# Nanobody design against a PemK-like, MazF-like toxin

The target is a PemK-like, MazF-like toxin of a type II toxin-antitoxin system. The site combines an acidic stretch near its N terminus, a glycine-containing loop and a strand bearing aromatic side chains.

Target sequence: MTDEDPVYDRGDVVYGDDPFKGEEDARPWVIISNHGDKPFHGEQYIALTLTTKSWMDGLIEIPETAWIRGGTPDKSRIVPWGVQSIDADDIEFWQGTVDEQILDEAIAALIDEIADETTVDEDN

The binder is a 125-residue nanobody (VHH), starting as: QVQLVESGGGLVQAGGSLRLSCAASGSSFSILEMGWYRQAPGKQRELVAAITLGGRTEYADSVKGRFTISRGNAKNTVYLQMNSLSVEDTAVYYCAAAVWGRKKPGWGEESYQYWGQGTQVTVSS

In silico complex, binder last:
């Protein structure tokens, strides 16, 4: 990590390459990983993609008031199942930061997508 | 790259209103934040109001409740509605824009890369 490279925080929305689709399909991502004591500080991030599409169920809308700073040109929604590991070198620019409530909602939705309901004992 | 053109300044009596407009040309999708600064004779330039692409606003304490910043439908135009004007509001008003970059912008004037030429607002008693 060079001194020119920024370190992003949880809730930052960045624009960068899709790891599967490459540079031609760059898109916005909301960072959900804790960057503090991680071994890859500022080198990799876990993120959820954003979309302007509204036809899928389970998307998390970002109201205007949820943007602490910045924003996207069109109303965007977080895709809870759109999780990727993003290389810092693939980030082109920072677009904004969303509040903790939206971030917590997105993380909870991601966890619901991957949780094994049989190990979450319904008898509790 | 980004060119900012202000309009709407002029002479107005105390207690009156003006609406400033600023249109950005070039790359409207790259504009993260727009704002208005002002500079009165013999004073440092100061923030008046700012609005993010997401719609969040900030105001100087001296203008809260009297001035309203807004963005147009295409998000490439910003307006400053100035009500209840007083002589202390006399200044050159500058439109400013911050564009996307890898670094998060700083707080304050240095975070704005593009500036308009300024428009004079003069409030007479």
């Amino acid at each position: 990590m060079t001194d020119e490279d920024p370190v992003y925080d949880r809730g930052d929305v960045v624009y960068g390459d899709d790891p599967f689709k490459g540079e031609e399909d760059a898109r916005p991502w909301v960072i959900i990983s804790n960057h503090g004591d991680k071994p890859f500080h500022g080198e990799q991030y876990i993120a959820l993609t954003l979309t302007t599409k509204s036809w899928m169920d389970g998307l998390i809308e970002i109201p205007e008031t949820a943007w602490i700073r910045g924003g996207t040109p069109d109303k965007s929604r977080i895709v809870p199942w759109g999780v990727q590991s993003i290389d810092a070198d693939d980030i082109e620019f920072w677009q904004g930061t969303v509040d903790e409530q939206i971030l917590d909602e997105a993380i909870a939705a991601l966890i619901d997508e991957i949780a094994d309901e049989t190990t979450v004992d319904e008898d509790n | 790259q980004v060119q900012l053109v202000e309009s709407g300044g002029g002479l107005v009596q105390a207690g009156g209103s003006l609406r400033l407009s600023c249109a950005a040309s070039g790359s409207s999708f790259s504009i993260l934040e727009m704002g208005w600064y002002r500079q009165a004779p013999g004073k440092q330039r100061e923030l008046v109001a700012a609005i993010t692409l997401g719609g969040r606003t900030e105001y100087a304490d001296s203008v809260k409740g009297r001035f309203t910043i807004s963005r147009g439908n295409a998000k490439n135009t910003v307006y400053l509605q100035m009500n209840s004007l007083s002589v202390e509001d006399t200044a050159v008003y500058y439109c400013a824009a911050a564009v996307w970059g890898r670094k998060k912008p700083g707080w304050g004037e240095e975070s704005y890369q593009y500036w308009g030429q300024g428009t004079q607002v003069t409030v007479s008693s």

Numbering is sequential along each chain and follows no antibody scheme. All structures and binding effects here are computed predictions, and none has been measured. Each step makes replacements in the template, the best design so far, and is compared with it.

Step 1. The binder gets glutamate in place of Thr52, glycine in place of Arg56 and serine in place of Pro105. In CDR2, Thr52 touches target Arg69 and Gly70, and Arg56 touches target Ile68; in CDR3, Pro105 lies against target Arg69 and Trp94. The variant is predicted to bind worse, and the template stays. No reliable pose emerges, so lost packing is only a possible cause.

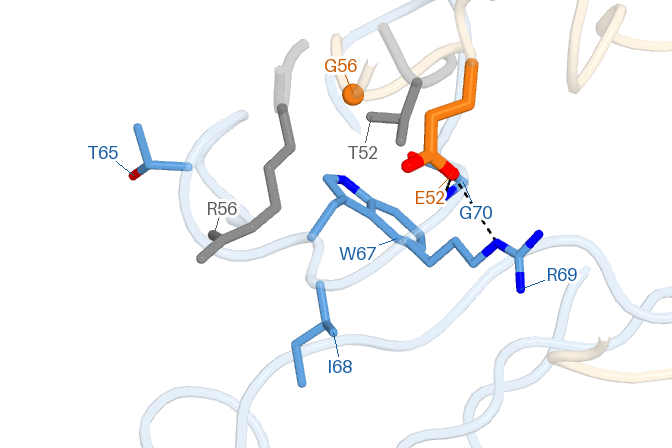
Glutamate in place of Thr52 and glycine in place of Arg56, with old side chains gray, new ones orange and target residues, including Ile68, Arg69 and Gly70, blue. These views use one predicted model apiece and draw its polar contacts as dashes; some don't hold up in repeat predictions, and the text doesn't count them.

Step 2. CDR3 takes tyrosine in place of Trp100, proline in place of Arg102 and arginine in place of Lys104. Trp100 rests on target Pro73, Phe93 and Gln95, Arg102 forms a salt bridge with target Asp5, and Lys104 pairs with target Asp9 and Asp12. Carrying these replacements, the binder is expected to bind like the template, which is kept. Tyr100 retains much of the aromatic packing, Arg104 keeps the salt bridges, and Pro102 holds only a backbone hydrogen bond to target Tyr8. New hydrogen bonds from Tyr100 and Arg104 to the target backbone may offset the losses.

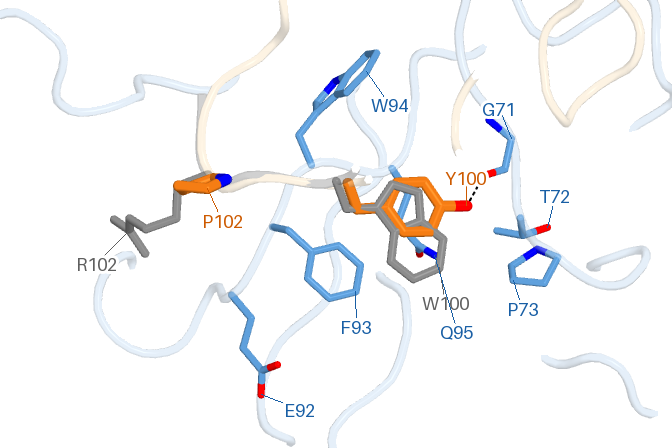
Tyrosine in place of Trp100 and proline in place of Arg102, near target Gly71, Pro73, Phe93 and Gln95.

Step 3. Glutamine goes in place of Arg102, which, besides its salt bridge, touches target Pro6 and hydrogen-bonds to target Tyr8 and Ile91. The model suggests that this loosens binding, so the template stands. The variant cannot be placed with confidence. Losing a positive charge beside an acidic stretch, with no other replacement to compensate, may be responsible.

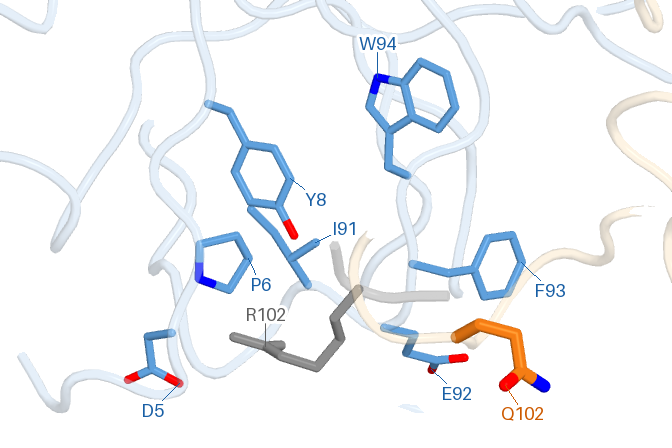
Glutamine in place of Arg102, laid onto the template's pose beside target Asp5, Pro6, Tyr8 and Ile91.

Step 4. The replacements are leucine in place of Arg56, phenylalanine in place of Trp100 and tyrosine in place of Gly101. Arg56 meets target Ile68, Trp100 spans the target's loop and strand, and Gly101 shares a backbone hydrogen bond with target Trp94. This variant is predicted to bind worse and is dropped. Its pose is uncertain, leaving no contacts to explain the loss.

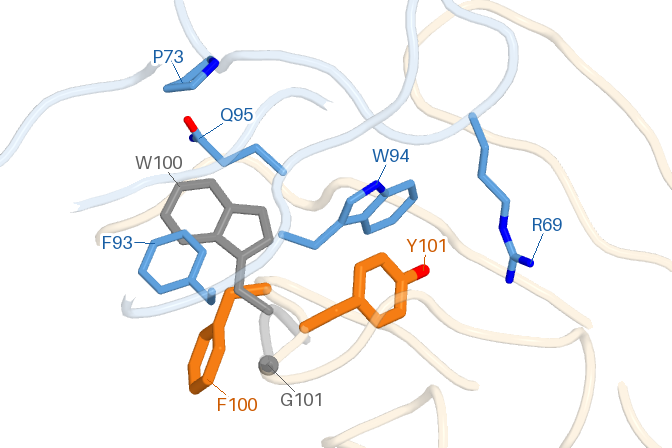
Phenylalanine in place of Trp100 and tyrosine in place of Gly101, near target Pro73, Phe93, Trp94 and Gln95.

Step 5. CDR3 gets glutamine in place of Ser111, which only grazes target Arg69. With glutamine, the binder is expected to bind like the template, and serine stays. The longer amide side chain hydrogen-bonds to target Arg69, but such a bond may gain little over bonding to water.

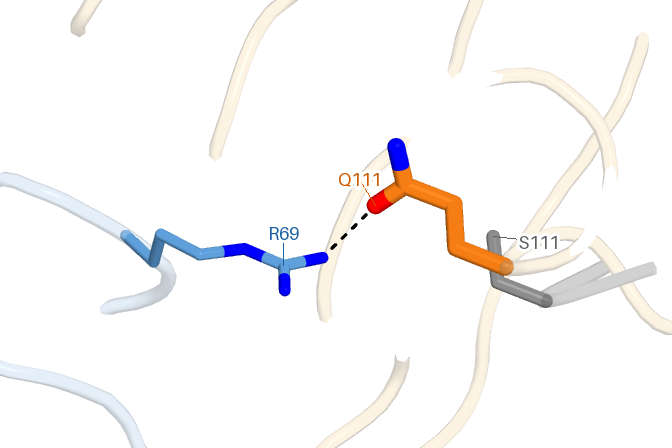
Glutamine in place of Ser111, beside target Arg69.

Step 6. CDR2 gets threonine in place of Leu53, which lies along target Gly71, Thr72 and Pro73. The modeled complex suggests no change in binding, and leucine is kept. Threonine covers the same residues, so this contact apparently does not need leucine's full bulk.

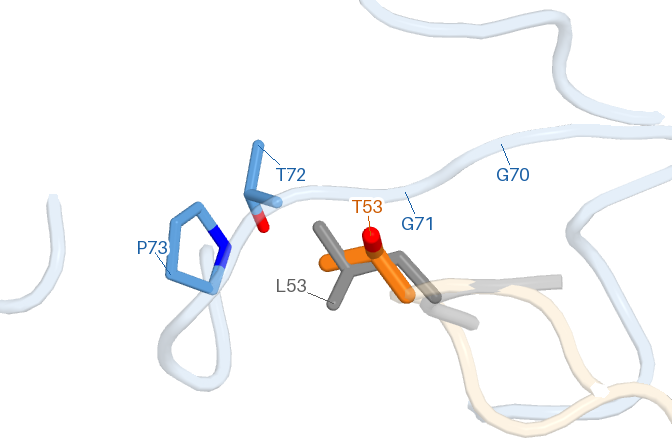
Threonine in place of Leu53, along target Gly70 to Pro73.

Step 7. The binder takes isoleucine in place of Phe29, arginine in place of Gly101 and asparagine in place of Ser111. Phe29, in CDR1, has no lasting target contact, Gly101 bonds to the backbone of target Trp94, and Ser111 brushes target Arg69. The variant is predicted to bind worse and is set aside. No dependable pose is found. As in step 4, a large residue at binder position 101 might crowd the target strand, though neither step isolates it.

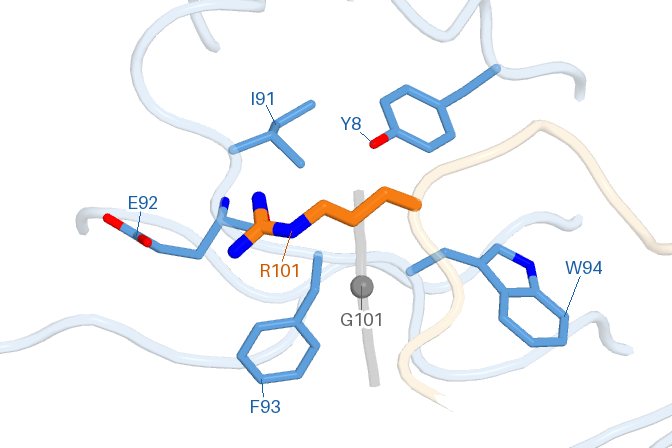
Arginine in place of Gly101, near target Tyr8 and Ile91 to Trp94.

Step 8. Glutamine goes in place of Trp107, a CDR3 residue resting against target Arg69. Carrying it, the binder is computed to bind like the template, which is unchanged. Gln107 makes no persistent contact, while binder Arg56 gains a hydrogen bond to the backbone of target Thr65. Either the ring contributes little or the new bond may compensate.

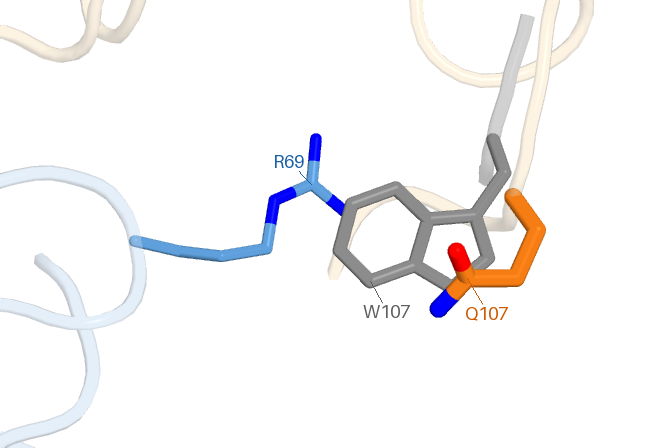
Glutamine in place of Trp107, beside target Arg69.

Step 9. The replacements are aspartate in place of Glu33, isoleucine in place of Gly54 and aspartate in place of Pro105. Glu33, in CDR1, forms a salt bridge with target Arg69, Gly54 bonds backbone to backbone with target Gly70, and Pro105 touches target Arg69 and Trp94. The model suggests looser binding, so none is kept. The pose is unresolved; a shorter acid, crowding at the target loop or a less rigid CDR3 could each contribute.

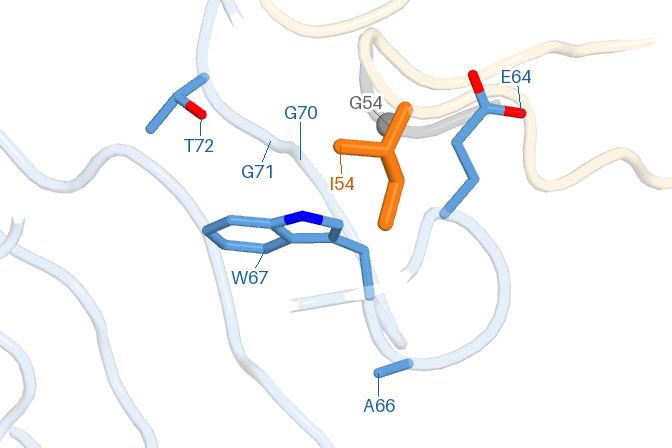
Isoleucine in place of Gly54, laid onto the template's pose near target Trp67, Gly70, Gly71 and Thr72.

Step 10. Threonine goes in place of Gly101, the backbone partner of target Trp94. The variant is predicted to bind better and becomes the template. The backbone bond persists, and neighboring binder Arg102 gains contact with target Glu92 and a hydrogen bond to the backbone of target Ala88. Threonine is small and beta-branched, so it may steady an extended backbone without the bulk of tyrosine or arginine.

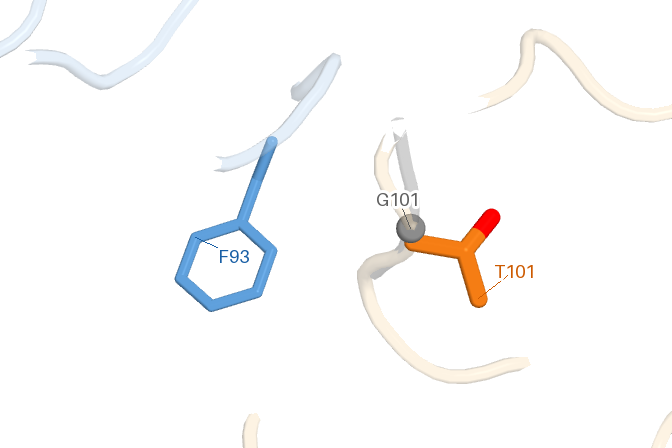
Threonine in place of Gly101, beside target Phe93.

Step 11. Threonine goes in place of Arg102, which now reaches target Asp5, Pro6, Tyr8, Ala88, Ile91 and Glu92. With this replacement, the binder is expected to bind far worse than the template, and arginine stays. No trustworthy pose results. A short, neutral side chain probably cannot span these contacts, and unlike proline in step 2 it has no accompanying replacements that might compensate.

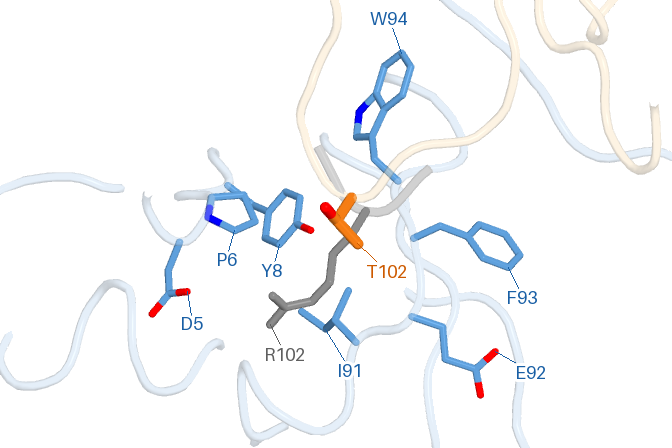
Threonine in place of Arg102, near target Asp5, Pro6, Tyr8, Ile91 and Glu92.

Step 12. The binder gets tyrosine in place of Lys104, which pairs with target Asp9 and Asp12 and leans on target Tyr8 and Trp94. The model suggests much looser binding, so lysine is retained. The variant has no settled pose. A bulky neutral ring cannot form the salt bridges that lysine and arginine both make, which likely explains the loss.

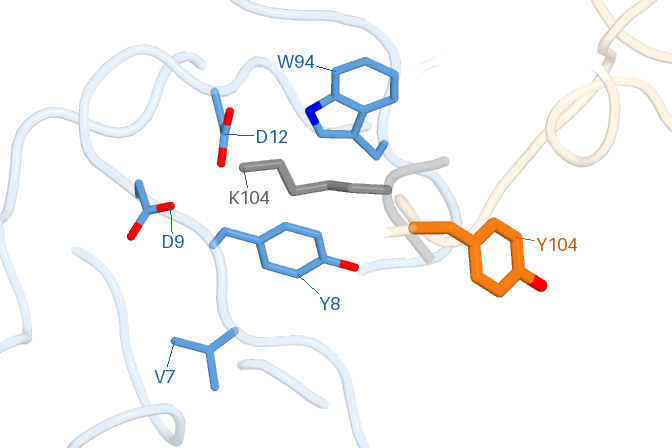
Tyrosine in place of Lys104, laid onto the template's pose by target Tyr8, Asp9, Asp12 and Trp94.

Step 13. The binder takes isoleucine in place of Thr52, leucine in place of Ala98 and alanine in place of Ser111. In this template, Thr52 touches target Gly70, Ala98 in CDR3 has no stable contact, and Ser111 hydrogen-bonds to target Arg69. The variant is predicted to bind far better, and all three replacements enter the template. Ile52 lies against target Trp67, Arg69 and Gly70, while Leu98 and Ala111 only skim the target. Binder Glu33 and Leu53 gain hydrogen bonds to the backbone of target Gly70, and Glu33 also settles against target Arg69. Binder Trp100 loses target Pro73, and binder Arg102 loses target Asp5 and Glu92. Better hydrophobic packing on the loop is a plausible cause, but no replacement can be credited alone.

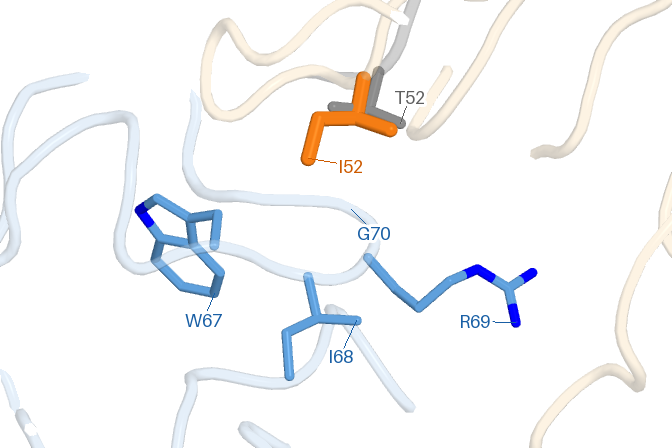
Isoleucine in place of Thr52, beside target Trp67 to Gly70.

Step 14. CDR1 gets isoleucine in place of Ser30, which has no consistent target contact. Carrying isoleucine, the binder is expected to bind better, and it becomes the template. Ile30 reaches target Pro73, and binder Arg102 regains target Glu92. Covering the nonpolar proline ring probably extends the hydrophobic interface.

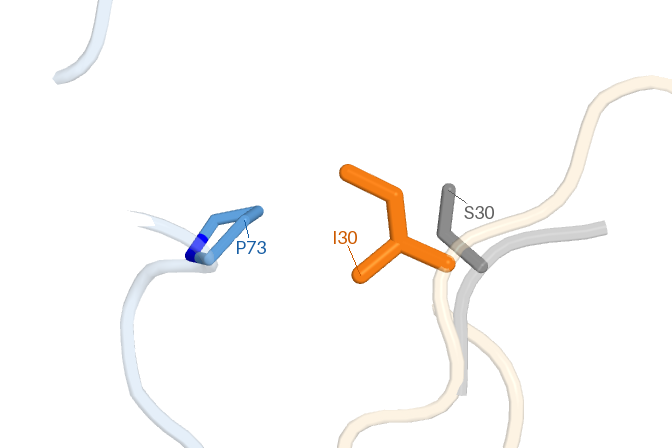
Isoleucine in place of Ser30, beside target Pro73.

Step 15. Phenylalanine goes in place of Leu32, a CDR1 residue lying on target Trp94 and Gln95. The modeled complex suggests much looser binding, and leucine stays. Phe32 meets target Gly70 and Trp94, and binder Pro105 picks up target Arg69. However, binder Ile30 loses target Pro73, and binder Glu33 loses its packing against target Arg69 and its bond to target Gly70. The larger ring seems to displace its CDR1 neighbors.

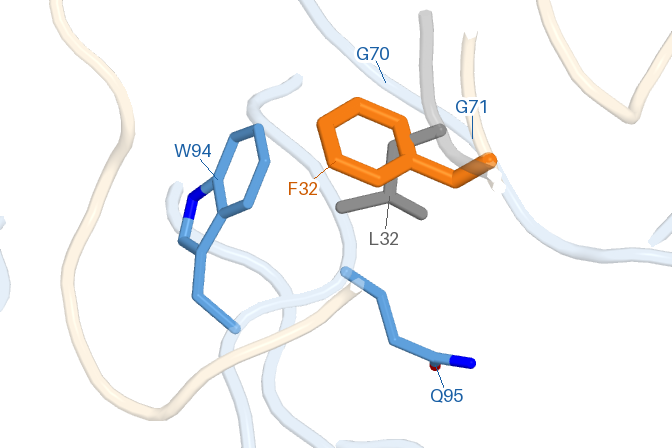
Phenylalanine in place of Leu32, near target Gly70, Gly71, Trp94 and Gln95.

Step 16. Lysine goes in place of Arg102, which touches target Pro6 and Glu92 and hydrogen-bonds to target Tyr8, Ala88 and Ile91. The variant is predicted to bind about equally, so the template stands. Lys102 gives up the bonds to target Ala88 and Ile91 but keeps the rest, suggesting that a long, positive side chain suffices.

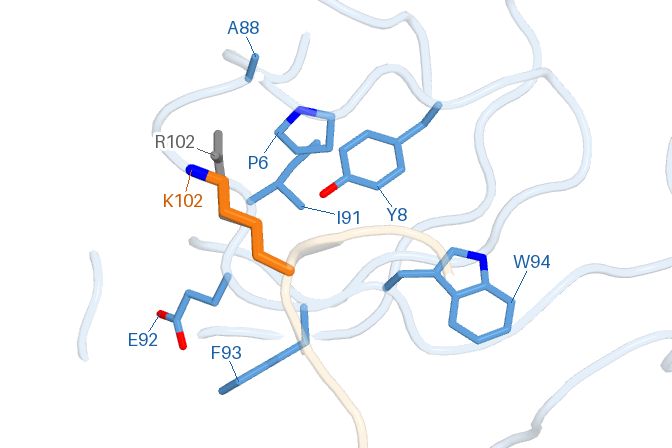
Lysine in place of Arg102, near target Pro6, Tyr8, Ala88, Ile91 and Glu92.

Step 17. The replacements are glutamine in place of Ile52, asparagine in place of Lys104 and aspartate in place of Gly106. Ile52 covers the target loop, Lys104 pairs with target Asp9 and Asp12, and the Gly106 backbone bonds to target Arg69. Carrying these, the binder is computed to bind far worse than the template, which is kept. No credible pose emerges. Losing the charge at binder position 104 fits step 12, although the other replacements may contribute.

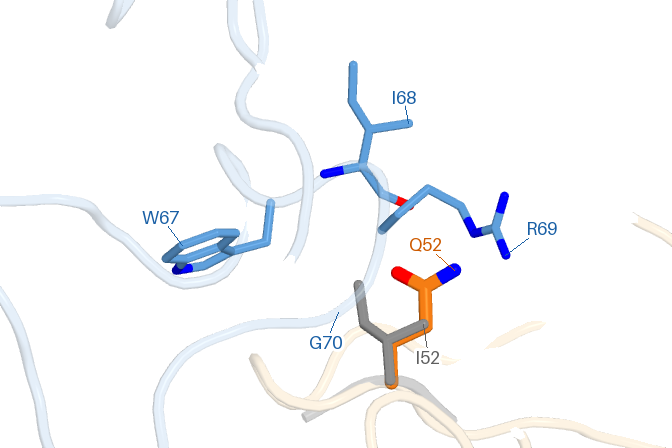
Glutamine in place of Ile52, laid onto the template's pose beside target Trp67 to Gly70.

The best design is the template from step 14, carrying Ile30, Ile52, Leu98, Thr101 and Ala111. It is predicted to bind far better than the starting nanobody, with a confidently modeled interface.

Final sequence: QVQLVESGGGLVQAGGSLRLSCAASGSSFIILEMGWYRQAPGKQRELVAAIILGGRTEYADSVKGRFTISRGNAKNTVYLQMNSLSVEDTAVYYCAALVWTRKKPGWGEEAYQYWGQGTQVTVSS

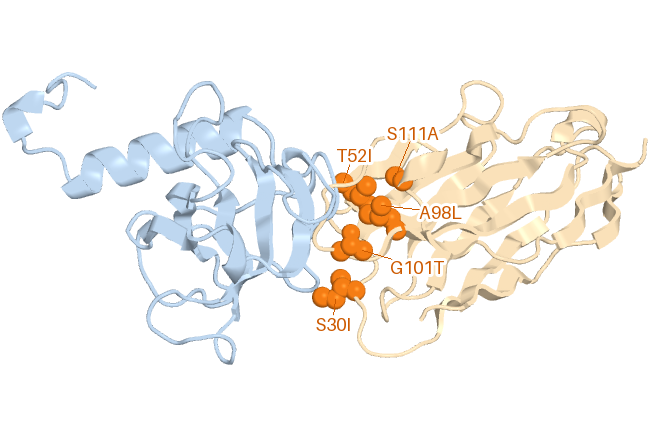
The whole final complex, with the target pale blue, the binder pale orange and side chains that differ from the start as orange spheres.

Against the target loop from Trp67 to Pro73, the predictions favor aliphatic side chains: binder Ile30, and Ile52 as tested with Leu98 and Ala111. The best design also keeps Glu33 paired with target Arg69, and the backbones of binder positions 53 and 54 bonded to target Gly70. Along the target strand around Trp94, the favored binder has leucine at 32, an aromatic residue at 100 and threonine at 101. Toward the target's acidic N-terminal stretch, the predictions favor long, positive side chains at binder positions 102 and 104.

Binder positions 53, 107 and 111 appear tolerant of the replacements tried. The predictions argue against phenylalanine at 32, glutamine or threonine at 102 and a neutral residue at 104, and, less certainly, against large side chains at 101.